# Mutations of an antibody Fv against a bacterial ribonuclease P protein

A surface that places exposed hydrophobic side chains beside interspersed acids and bases poses a chemical problem: a binder must cover the nonpolar groups while accommodating charges of both signs. The target presenting this surface was the ribonuclease P protein component of a Bacteroidales bacterium. All structures and binding outcomes described here were computed, and none was measured experimentally.

Target sequence: MDFGFPKHEKVCFKKDIDALLESGDVVFRYPLRVLYRNNTGSECHRALFTVPKKSFKRAVVRNLLKRRMREAYRHLKHLLGGEPFCDLMFIYVAKEIKDYGSIFSKMGEILVKIAGSGTKGNDLPAADAAEVL

Starting Fv: VH: EVQLQESGPSLVKPSQTLSLTCSVTGDSVASDDWSWIRKFPGNKLEYMGYISSSGSTLYHPSLKSRISITRDTSKNQYYLQLNSVTTEDTATYYCARDSGDYWGQGTSVTVSS VL: DIVLTQSPATLSVTPGDSVSLSCRASQSVNGALHWYQQKSHESPRLLIKYADVRSSGIPSRFSGSGSGTDFTLSINSVETEDFGMYFCQQSVQSPLTFGGGTKLEIK

Modelled complex:
Amino acid sequence: MDFGFPKHEKVCFKKDIDALLESGDVVFRYPLRVLYRNNTGSECHRALFTVPKKSFKRAVVRNLLKRRMREAYRHLKHLLGGEPFCDLMFIYVAKEIKDYGSIFSKMGEILVKIAGSGTKGNDLPAADAAEVL
Amino acid sequence: EVQLQESGPSLVKPSQTLSLTCSVTGDSVASDDWSWIRKFPGNKLEYMGYISSSGSTLYHPSLKSRISITRDTSKNQYYLQLNSVTTEDTATYYCARDSGDYWGQGTSVTVSS
Amino acid sequence: DIVLTQSPATLSVTPGDSVSLSCRASQSVNGALHWYQQKSHESPRLLIKYADVRSSGIPSRFSGSGSGTDFTLSINSVETEDFGMYFCQQSVQSPLTFGGGTKLEIK
């Protein structure tokens, strides 16, 4: 299993980020909110990780949380499978610093849900999905 | 260190309501998902349901009409209520953080006349 | 519901043996398969999450493998404290389900 996170698997163009913000579907498992779009025309899944400055003023903390999310994604991204390839924006929405084990487990739940597109056995995410942005 | 502890009656009569409390320390009930699991005689485990960090719930379909999971974030506790119990609800009941990494010690509940 | 079938039901071994426990799902669980140990008079203990990731504090003699429908828990050189029940659990869809368990016992 390849656990790398190379440059071509990163969402980095403003156009693609704006598309996620404007029309992305949402999956929420505290402390993570994820916006995603399928059928992007890319040759692989692509991801972006964010931690709001309003939640954590110190860059060292934001970088720690981003690193935890990226590390979990590297190990779990195979759960997304192949096509359709998607773009994903991971947003850390908690005010406290969650440990890696918690972030890892919630990442797993989210990726299973996204890979199952249309699976109906999830939480009631609408209120939680609208809570941060 | 996260710790969970179940409390409640060990004996309940048929048709009554089973009520259990899980007390959580070392983590906030408001900051994760929390579940109830039971183990029947014969070593069969059943995932009963959870309450999410937002207060939303998900229940096992076979229990949906008689189960309620609630919480009190100010006491850092969450609760199981199972209505109209029968002898088939005799089990050891566990509370757990839903990711499965922390469990209470379990509480044995017998449903008997 | 996704049925998880564990085999064998009982596995009798001598400490030092290496063993494999099987969990087969009735449909794909997409790697969302977890392993628990439960010793007599104890609570379940998470060993492996997402098929092959050891939970914090779990000894390296425990490892997991598999994908889709077929999963294996391996114990390299069983120790006396390893005897007890082992359960698999899927988290891909509701209702979340456990396997029927494998009892690991001393020969």
């Amino acid at each position: 299993m390849d656990f790398g996170f190379p440059k071509h698997e990163k969402v980095c163009f403003k156009k693609d980020i704006d598309a996620l913000l404007e029309s992305g579907d949402v999956v929420f498992r505290y402390p993570l909110r994820v916006l995603y779009r399928n059928n992007t025309g890319s040759e692989c899944h692509r991801a972006l990780f964010t931690v709001p400055k309003k939640s954590f003023k110190r860059a060292v903390v934001r970088n720690l949380l981003k690193r935890r999310m990226r590390e979990a994604y590297r190990h779990l991204k195979h759960l997304l499978g192949g096509e359709p390839f998607c773009d994903l924006m991971f947003i850390y929405v908690a005010k406290e610093i969650k440990d890696y084990g918690s972030i890892f487990s919630k990442m797993g739940e989210i990726l299973v849900k996204i890979a199952g597109s249309g699976t109906k056995g999830n939480d009631l995410p609408a209120a939680d999905a609208a809570e941060v942005l | 260190e996260v710790q969970l502890q179940e409390s409640g009656p060990s004996l309940v009569k048929p048709s009554q309501t089973l009520s259990l409390t899980c007390s959580v320390t070392g983590d906030s009930v408001a900051s994760d998902d929390w579940s109830w699991i039971r183990k029947f005689p014969g070593n069969k485990l059943e995932y009963m349901g959870y309450i999410s960090s937002s207060g939303s719930t998900l229940y096992h379909p076979s229990l949906k009409s008689r189960i309620s999971i609630t919480r009190d974030t100010s006491k850092n506790q969450y609760y199981l209520q199972l209505n109209s119990v029968t002898t088939e609800d005799t089990a050891t009941y566990y509370c757990a953080r839903d990711s499965g990494d922390y469990w209470g010690q379990g509480t044995s509940v017998t449903v008997s006349s | 519901d996704i049925v998880l079938t564990q085999s064998p039901a009982t596995l009798s071994v001598t400490p030092g043996d290496s063993v494999s426990l099987s969990c087969r799902a009735s449909q794909s669980v997409n790697g969302a398969l977890h392993w628990y140990q439960q010793k007599s008079h104890e609570s379940p203990r998470l060993l492996i999450k997402y098929a092959d990731v050891r939970s914090s504090g779990i000894p390296s003699r425990f490892s997991g493998s598999g994908s889709g429908t077929d999963f294996t828990l391996s114990i390299n050189s069983v120790e006396t404290e390893d005897f007890g029940m082992y359960f698999c659990q899927q988290s891909v869809q509701s209702p979340l389900t456990f396997g029927g368990g494998t009892k690991l016992e001393i020969k």

Numbering is sequential along each chain. Binder residues are marked HC (heavy chain) or LC (light chain), and unmarked residues belong to the target. Each design was made from and compared with the reference, the best design up to that point.

## HC Asp33 to Tyr and HC Tyr50 to Gly

HC Asp33, mutated to Tyr, had formed a salt bridge with Lys106 near the like charges of Glu109 and Asp123. HC Tyr50, mutated to Gly, had packed against and hydrogen-bonded to Asp123. The prediction pointed to a large loss in affinity. No reliable binding geometry emerged, possibly because two polar interactions were removed together.

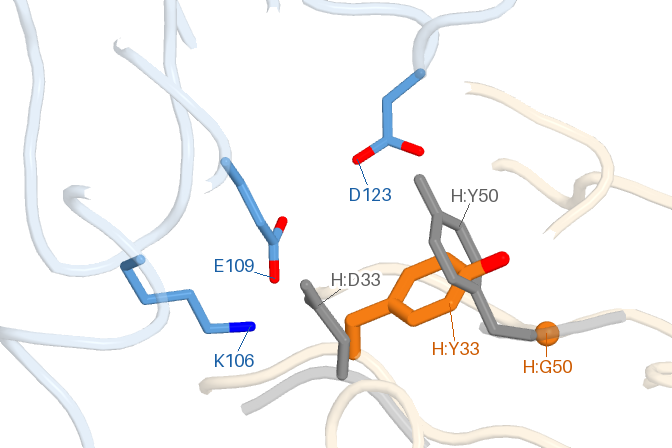
HC Asp33 to Tyr and HC Tyr50 to Gly, overlaid on the earlier pose, with old side chains gray, new ones orange, and target Lys106, Glu109 and Asp123 blue. Each close-up shows one of several predicted models, with close polar atoms joined by dashes; the description keeps to bonds found in a majority of the models.

## HC Ser53 to Tyr and LC Asn30 to Arg

Tyr replaced HC Ser53, which lay against Tyr30, and Arg replaced LC Asn30, which hydrogen-bonded to the Leu79 backbone. For predicted binding, the pair was beneficial, and this design became the reference.

HC Tyr53 contacted both Phe28 and Tyr30, while LC Arg30 kept the backbone bond. HC Ser54 gained a hydrogen bond to Asp123 and HC Asp98 a salt bridge with Lys120, whereas LC Val92 left Val112. Broader aromatic packing plausibly helped, although neither mutation was tested alone.

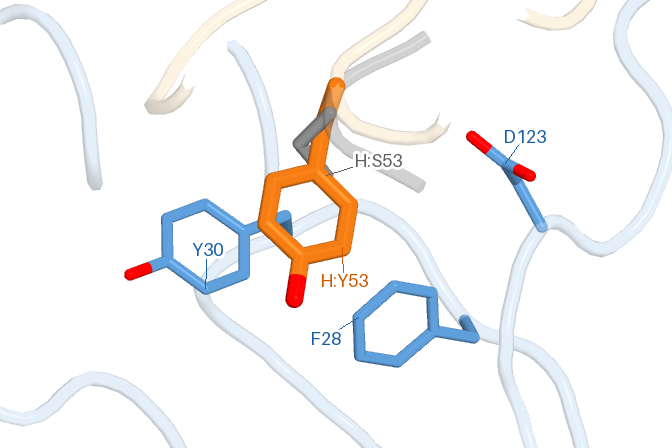
HC Ser53 to Tyr, with target Phe28, Tyr30 and Asp123.

## LC Arg30 to Gln and LC Ser94 to Val

LC Arg30, bonded to the Leu79 backbone, became Gln, and LC Ser94, resting against Thr119, became Val. The predicted outcome was a loss of affinity. The Fv shifted, and the new residues only grazed Val112 and Asp123, respectively, probably poor substitutes for the former contacts.

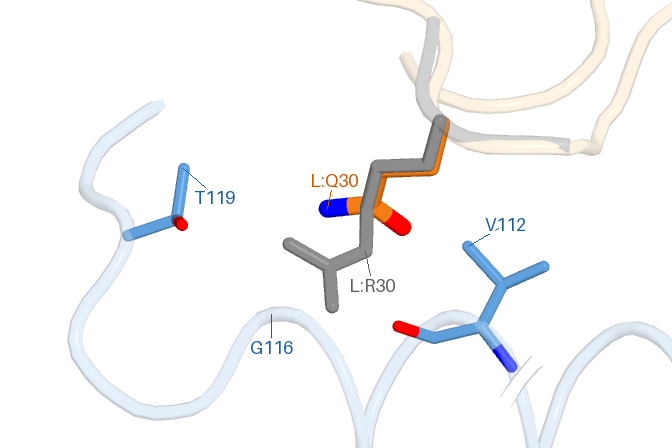
LC Arg30 to Gln, overlaid on the new pose, with target Val112, Gly116 and Thr119.

## LC Val92 to Ile

Ile replaced LC Val92, which contacted Ser117 and shared a backbone hydrogen bond with Gly118. Upon mutation, the complex was predicted to form about as readily. LC Ile92 met Val112 in a shifted pose, perhaps offsetting the loss of hydrogen bonds from HC Ser52 and HC Ser54 to Asp123.

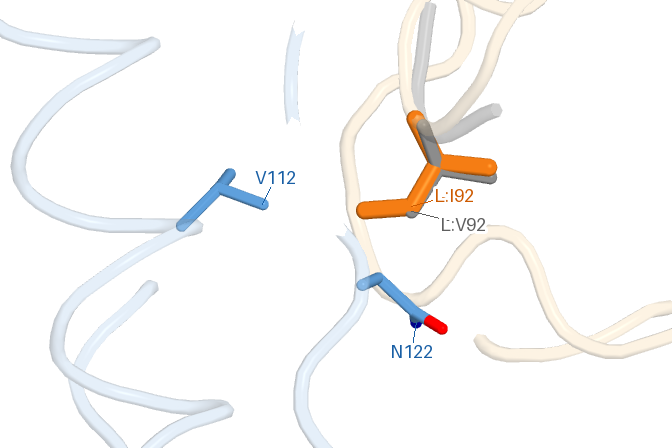
LC Val92 to Ile, overlaid on the new pose, with target Val112 and Asn122.

## HC Ser31 to Trp and HC Tyr50 to Glu

HC Ser31, hydrogen-bonded to Glu96 and Lys98, became Trp, and HC Tyr50, lying against Lys120, became Glu. The computed verdict was a severely impaired binder. HC Trp31 engaged Tyr30 and HC Glu50 paired with Lys113, but the Fv moved and HC Asp33 lost Lys106. The new contacts apparently came at the expense of a better arrangement.

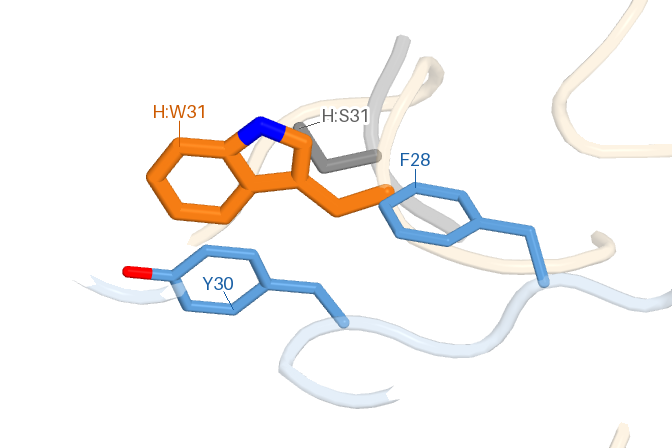
HC Ser31 to Trp, overlaid on the new pose, with target Phe28 and Tyr30.

## LC Arg30 to His and LC Ala32 to Leu

His replaced LC Arg30, the partner of the Leu79 backbone, and Leu replaced LC Ala32, which brushed Val112. Modelling suggested much lower affinity. The Fv could not be placed reliably. Crowding by leucine was one possible cause, inseparable here from any effect of histidine.

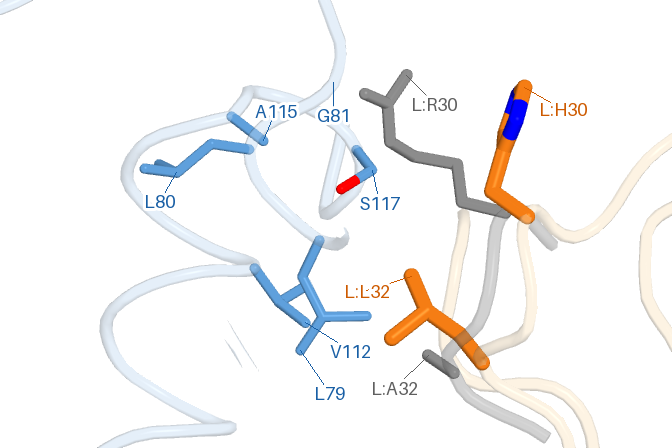
LC Arg30 to His and LC Ala32 to Leu, with target Leu79, Val112 and neighbors.

## HC Tyr53 to Lys and HC Asp98 to Asn

HC Tyr53, against Phe28 and Tyr30, became Lys, and HC Asp98, paired with Lys120 near Glu109, became Asn. For predicted binding, this was very harmful. The geometry was uncertain, but removing an aromatic ring and a salt bridge together may have been responsible.

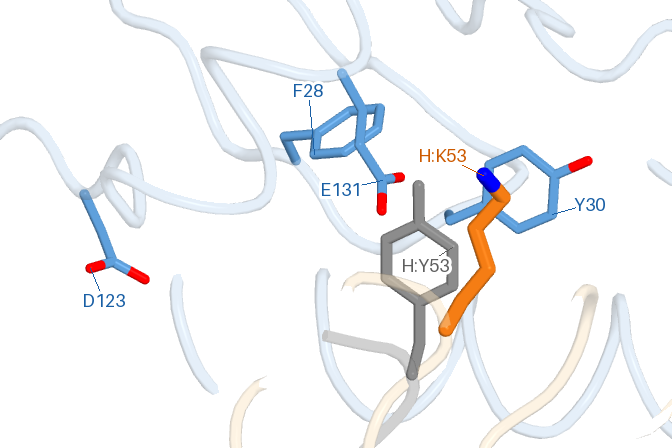
HC Tyr53 to Lys, with target Phe28, Tyr30, Asp123 and Glu131.

## HC Tyr50 to Met and HC Ser52 to Thr

Met replaced HC Tyr50, which contacted Lys120, and Thr replaced HC Ser52, which hydrogen-bonded to Asp123. The computed outcome was reduced affinity. Neither new residue held a persistent contact in the shifted complex, and a new salt bridge from HC Asp98 to Lys106 apparently did not compensate.

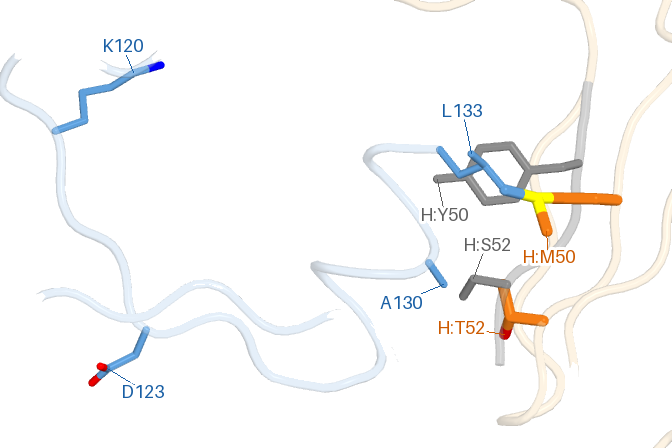
HC Tyr50 to Met and HC Ser52 to Thr, with target Lys120, Asp123, Ala130 and Leu133.

## HC Tyr53 to Glu and LC Val92 to Thr

HC Tyr53, against Phe28 and Tyr30, became Glu, and LC Val92, engaging Ser117 and Gly118, became Thr. With both mutations, the complex was expected to form far less readily. HC Glu53 kept Tyr30 but lost Phe28, and LC Thr92 made only glancing contacts. A carboxylate probably suited the aromatic patch poorly, though either mutation could have contributed.

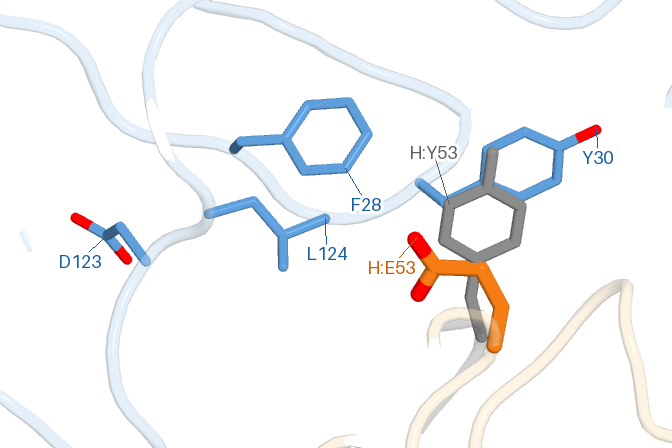
HC Tyr53 to Glu, with target Phe28, Tyr30, Asp123 and Leu124.

## HC Ser54 to Ala and LC Arg30 to Pro

Ala replaced HC Ser54 and Pro replaced LC Arg30, which had hydrogen-bonded to Asp123 and the Leu79 backbone, respectively. The variant was modelled as a roughly equivalent binder. HC Ala54 made no lasting contact, while LC Pro30 settled against Ser117. Both hydrogen bonds seemed dispensable, or were offset by new contacts.

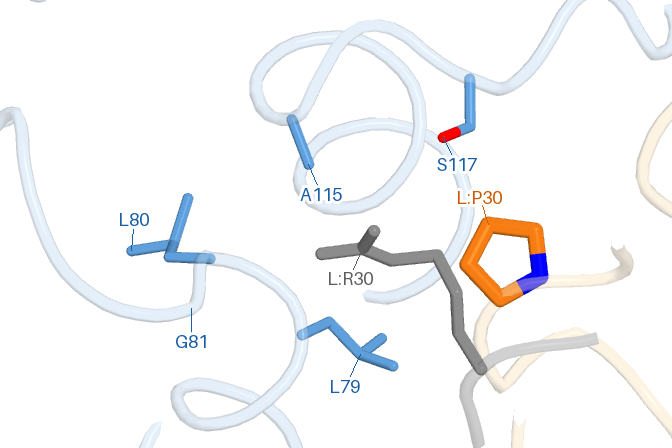
LC Arg30 to Pro, with target Leu79, Ser117 and neighbors.

## HC Tyr53 to His

HC Tyr53, the partner of Phe28 and Tyr30, was mutated alone to His. The prediction indicated a loss in affinity. Histidine still touched both rings, while HC Ser52 and HC Ser54 lost their bonds to Asp123. Because those bonds had also disappeared in neutral designs, poorer packing by the smaller, more polar ring seemed the likelier cause.

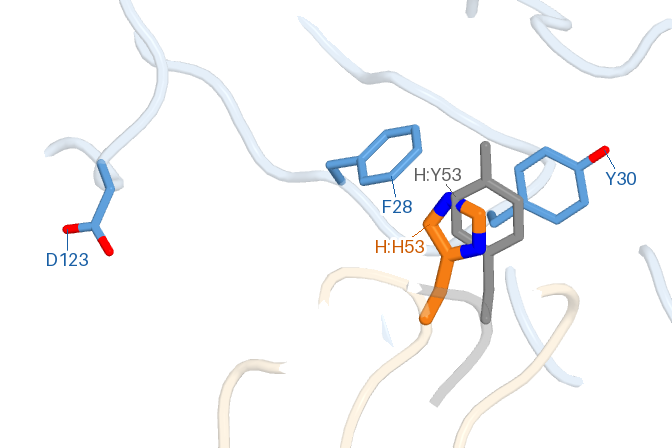
HC Tyr53 to His, with target Phe28, Tyr30 and Asp123.

## LC Ala32 to Gly

Gly replaced LC Ala32, which lightly touched Val112. For predicted binding, this was essentially inconsequential. The pose shifted and glycine made no persistent contact, suggesting that the methyl group had contributed little.

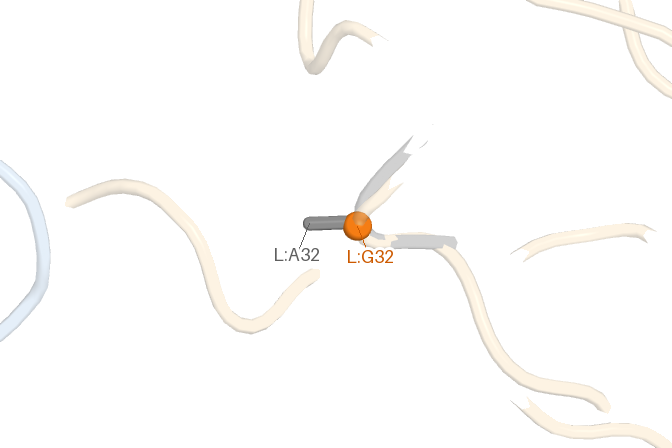
LC Ala32 to Gly, overlaid on the new pose, with no target residue near enough to draw.

## HC Ser52 to His and LC Gly31 to Asn

HC Ser52, bonded to Asp123, became His, and LC Gly31, grazing Leu79, became Asn. The predicted outcome was a large loss of affinity. No dependable pose was found, so crowding by the larger side chains remained conjecture.

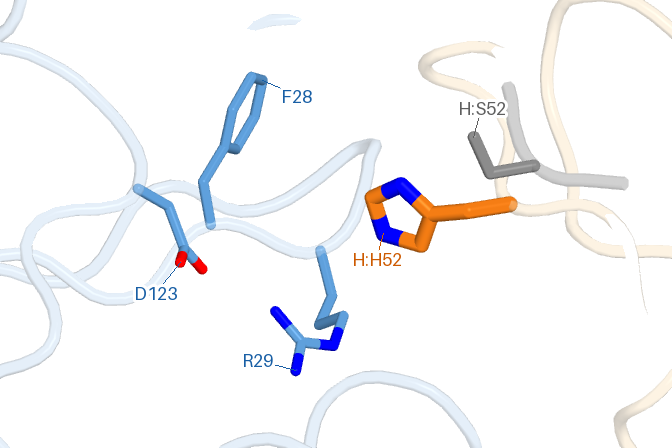
HC Ser52 to His, with target Phe28, Arg29 and Asp123.

## HC Ser99 to Leu and LC Ser94 to Phe

Leu replaced HC Ser99, which brushed Ser105, and Phe replaced LC Ser94, which contacted Thr119. The complex was then predicted to form much less readily. HC Leu99 still only brushed Ser105, LC Phe94 found no stable partner, and HC Tyr50 and HC Asp98 lost Lys120. The added bulk may have displaced the Fv without adding useful packing.

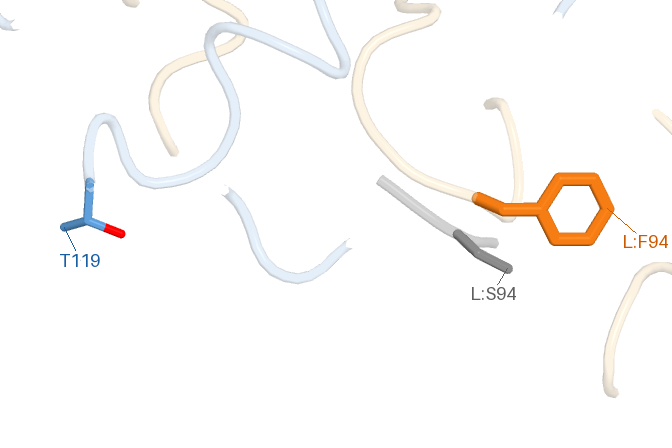
LC Ser94 to Phe, with target Thr119.

## LC Asp52 to Asn

LC Asp52, which had no persistent target contact, became Asn. The computed verdict was an improved binder, which became the reference. In a shifted pose, LC Asn52 only grazed Met1 and His78, while HC Tyr53 gained Glu131. Removing the charge may have helped, but these contacts did not clearly explain the gain.

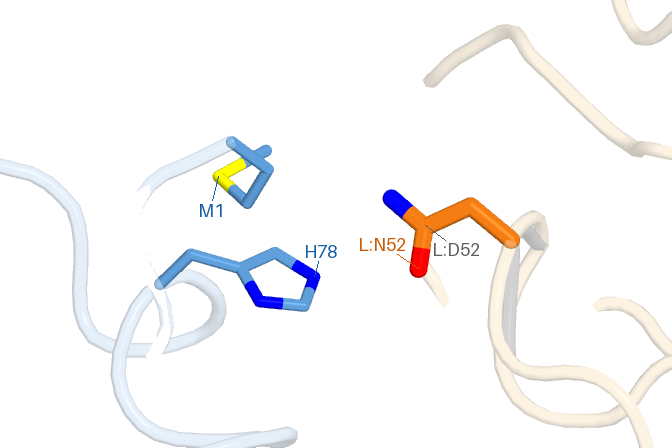
LC Asp52 to Asn, overlaid on the new pose, with target Met1 and His78.

## HC Leu58 to Tyr and HC Asp98 to Gln

HC Leu58, against Pro125, became Tyr, and HC Asp98, near the like-charged Glu109, became Gln. Modelling pointed to a gain in affinity, and both mutations were retained.

HC Tyr58 kept the Pro125 contact, and HC Gln98 lightly touched Glu109 and Leu124. New salt bridges joined HC Asp27 to Lys98 and LC Arg30 to Asp123. Aromatic packing against proline and relief of charge repulsion were both plausible contributors.

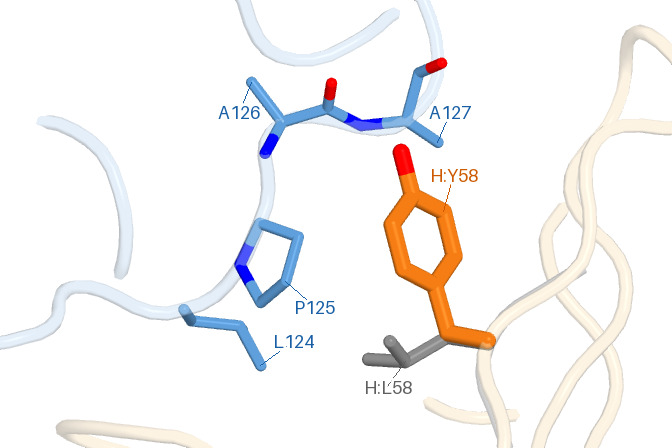
HC Leu58 to Tyr, with target Leu124, Pro125, Ala126 and Ala127.

## The resulting interface

The best design carried HC Ser53 to Tyr, HC Leu58 to Tyr, HC Asp98 to Gln, LC Asn30 to Arg and LC Asp52 to Asn. It was predicted to bind far better than the starting Fv, through a confidently modelled interface.

Final Fv: VH: EVQLQESGPSLVKPSQTLSLTCSVTGDSVASDDWSWIRKFPGNKLEYMGYISYSGSTYYHPSLKSRISITRDTSKNQYYLQLNSVTTEDTATYYCARQSGDYWGQGTSVTVSS VL: DIVLTQSPATLSVTPGDSVSLSCRASQSVRGALHWYQQKSHESPRLLIKYANVRSSGIPSRFSGSGSGTDFTLSINSVETEDFGMYFCQQSVQSPLTFGGGTKLEIK

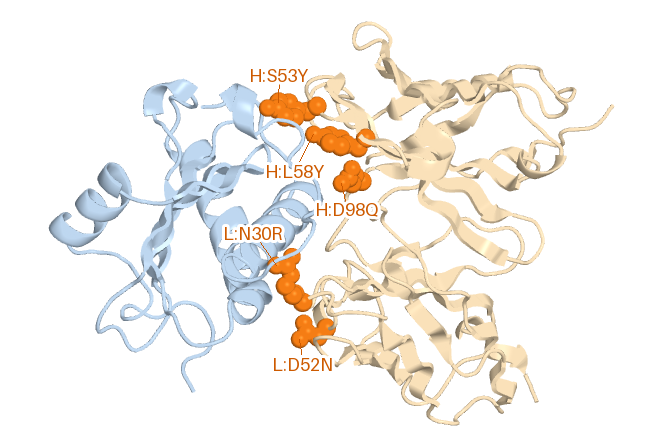
The final complex, with the target pale blue, the binder pale orange and mutated side chains as orange spheres.

The predictions favored tyrosine at HC 53 against Tyr30, and neutral Asn over Asp at LC 52, each supported by a single mutation. Tyrosine at HC 58 beside Pro125 and glutamine at HC 98 near Glu109 were supported only as a pair. LC Arg30 ultimately paired with Asp123, although proline had been tolerated there.

Unchanged residues carried much of the modelled interface. Aromatic LC Tyr50 and aliphatic LC Val53 together covered Leu76, Leu79, Phe104 and Val112. Acids at HC 27, 32 and 33 met Lys98 and Lys106, alongside the small, polar HC Ser31.

The predictions disfavored histidine at HC 53. Less certainly, because these mutations came in pairs, they also disfavored charge at HC 53, replacement of HC Tyr50, and added bulk at HC 31, HC 52, LC 32 or LC 94.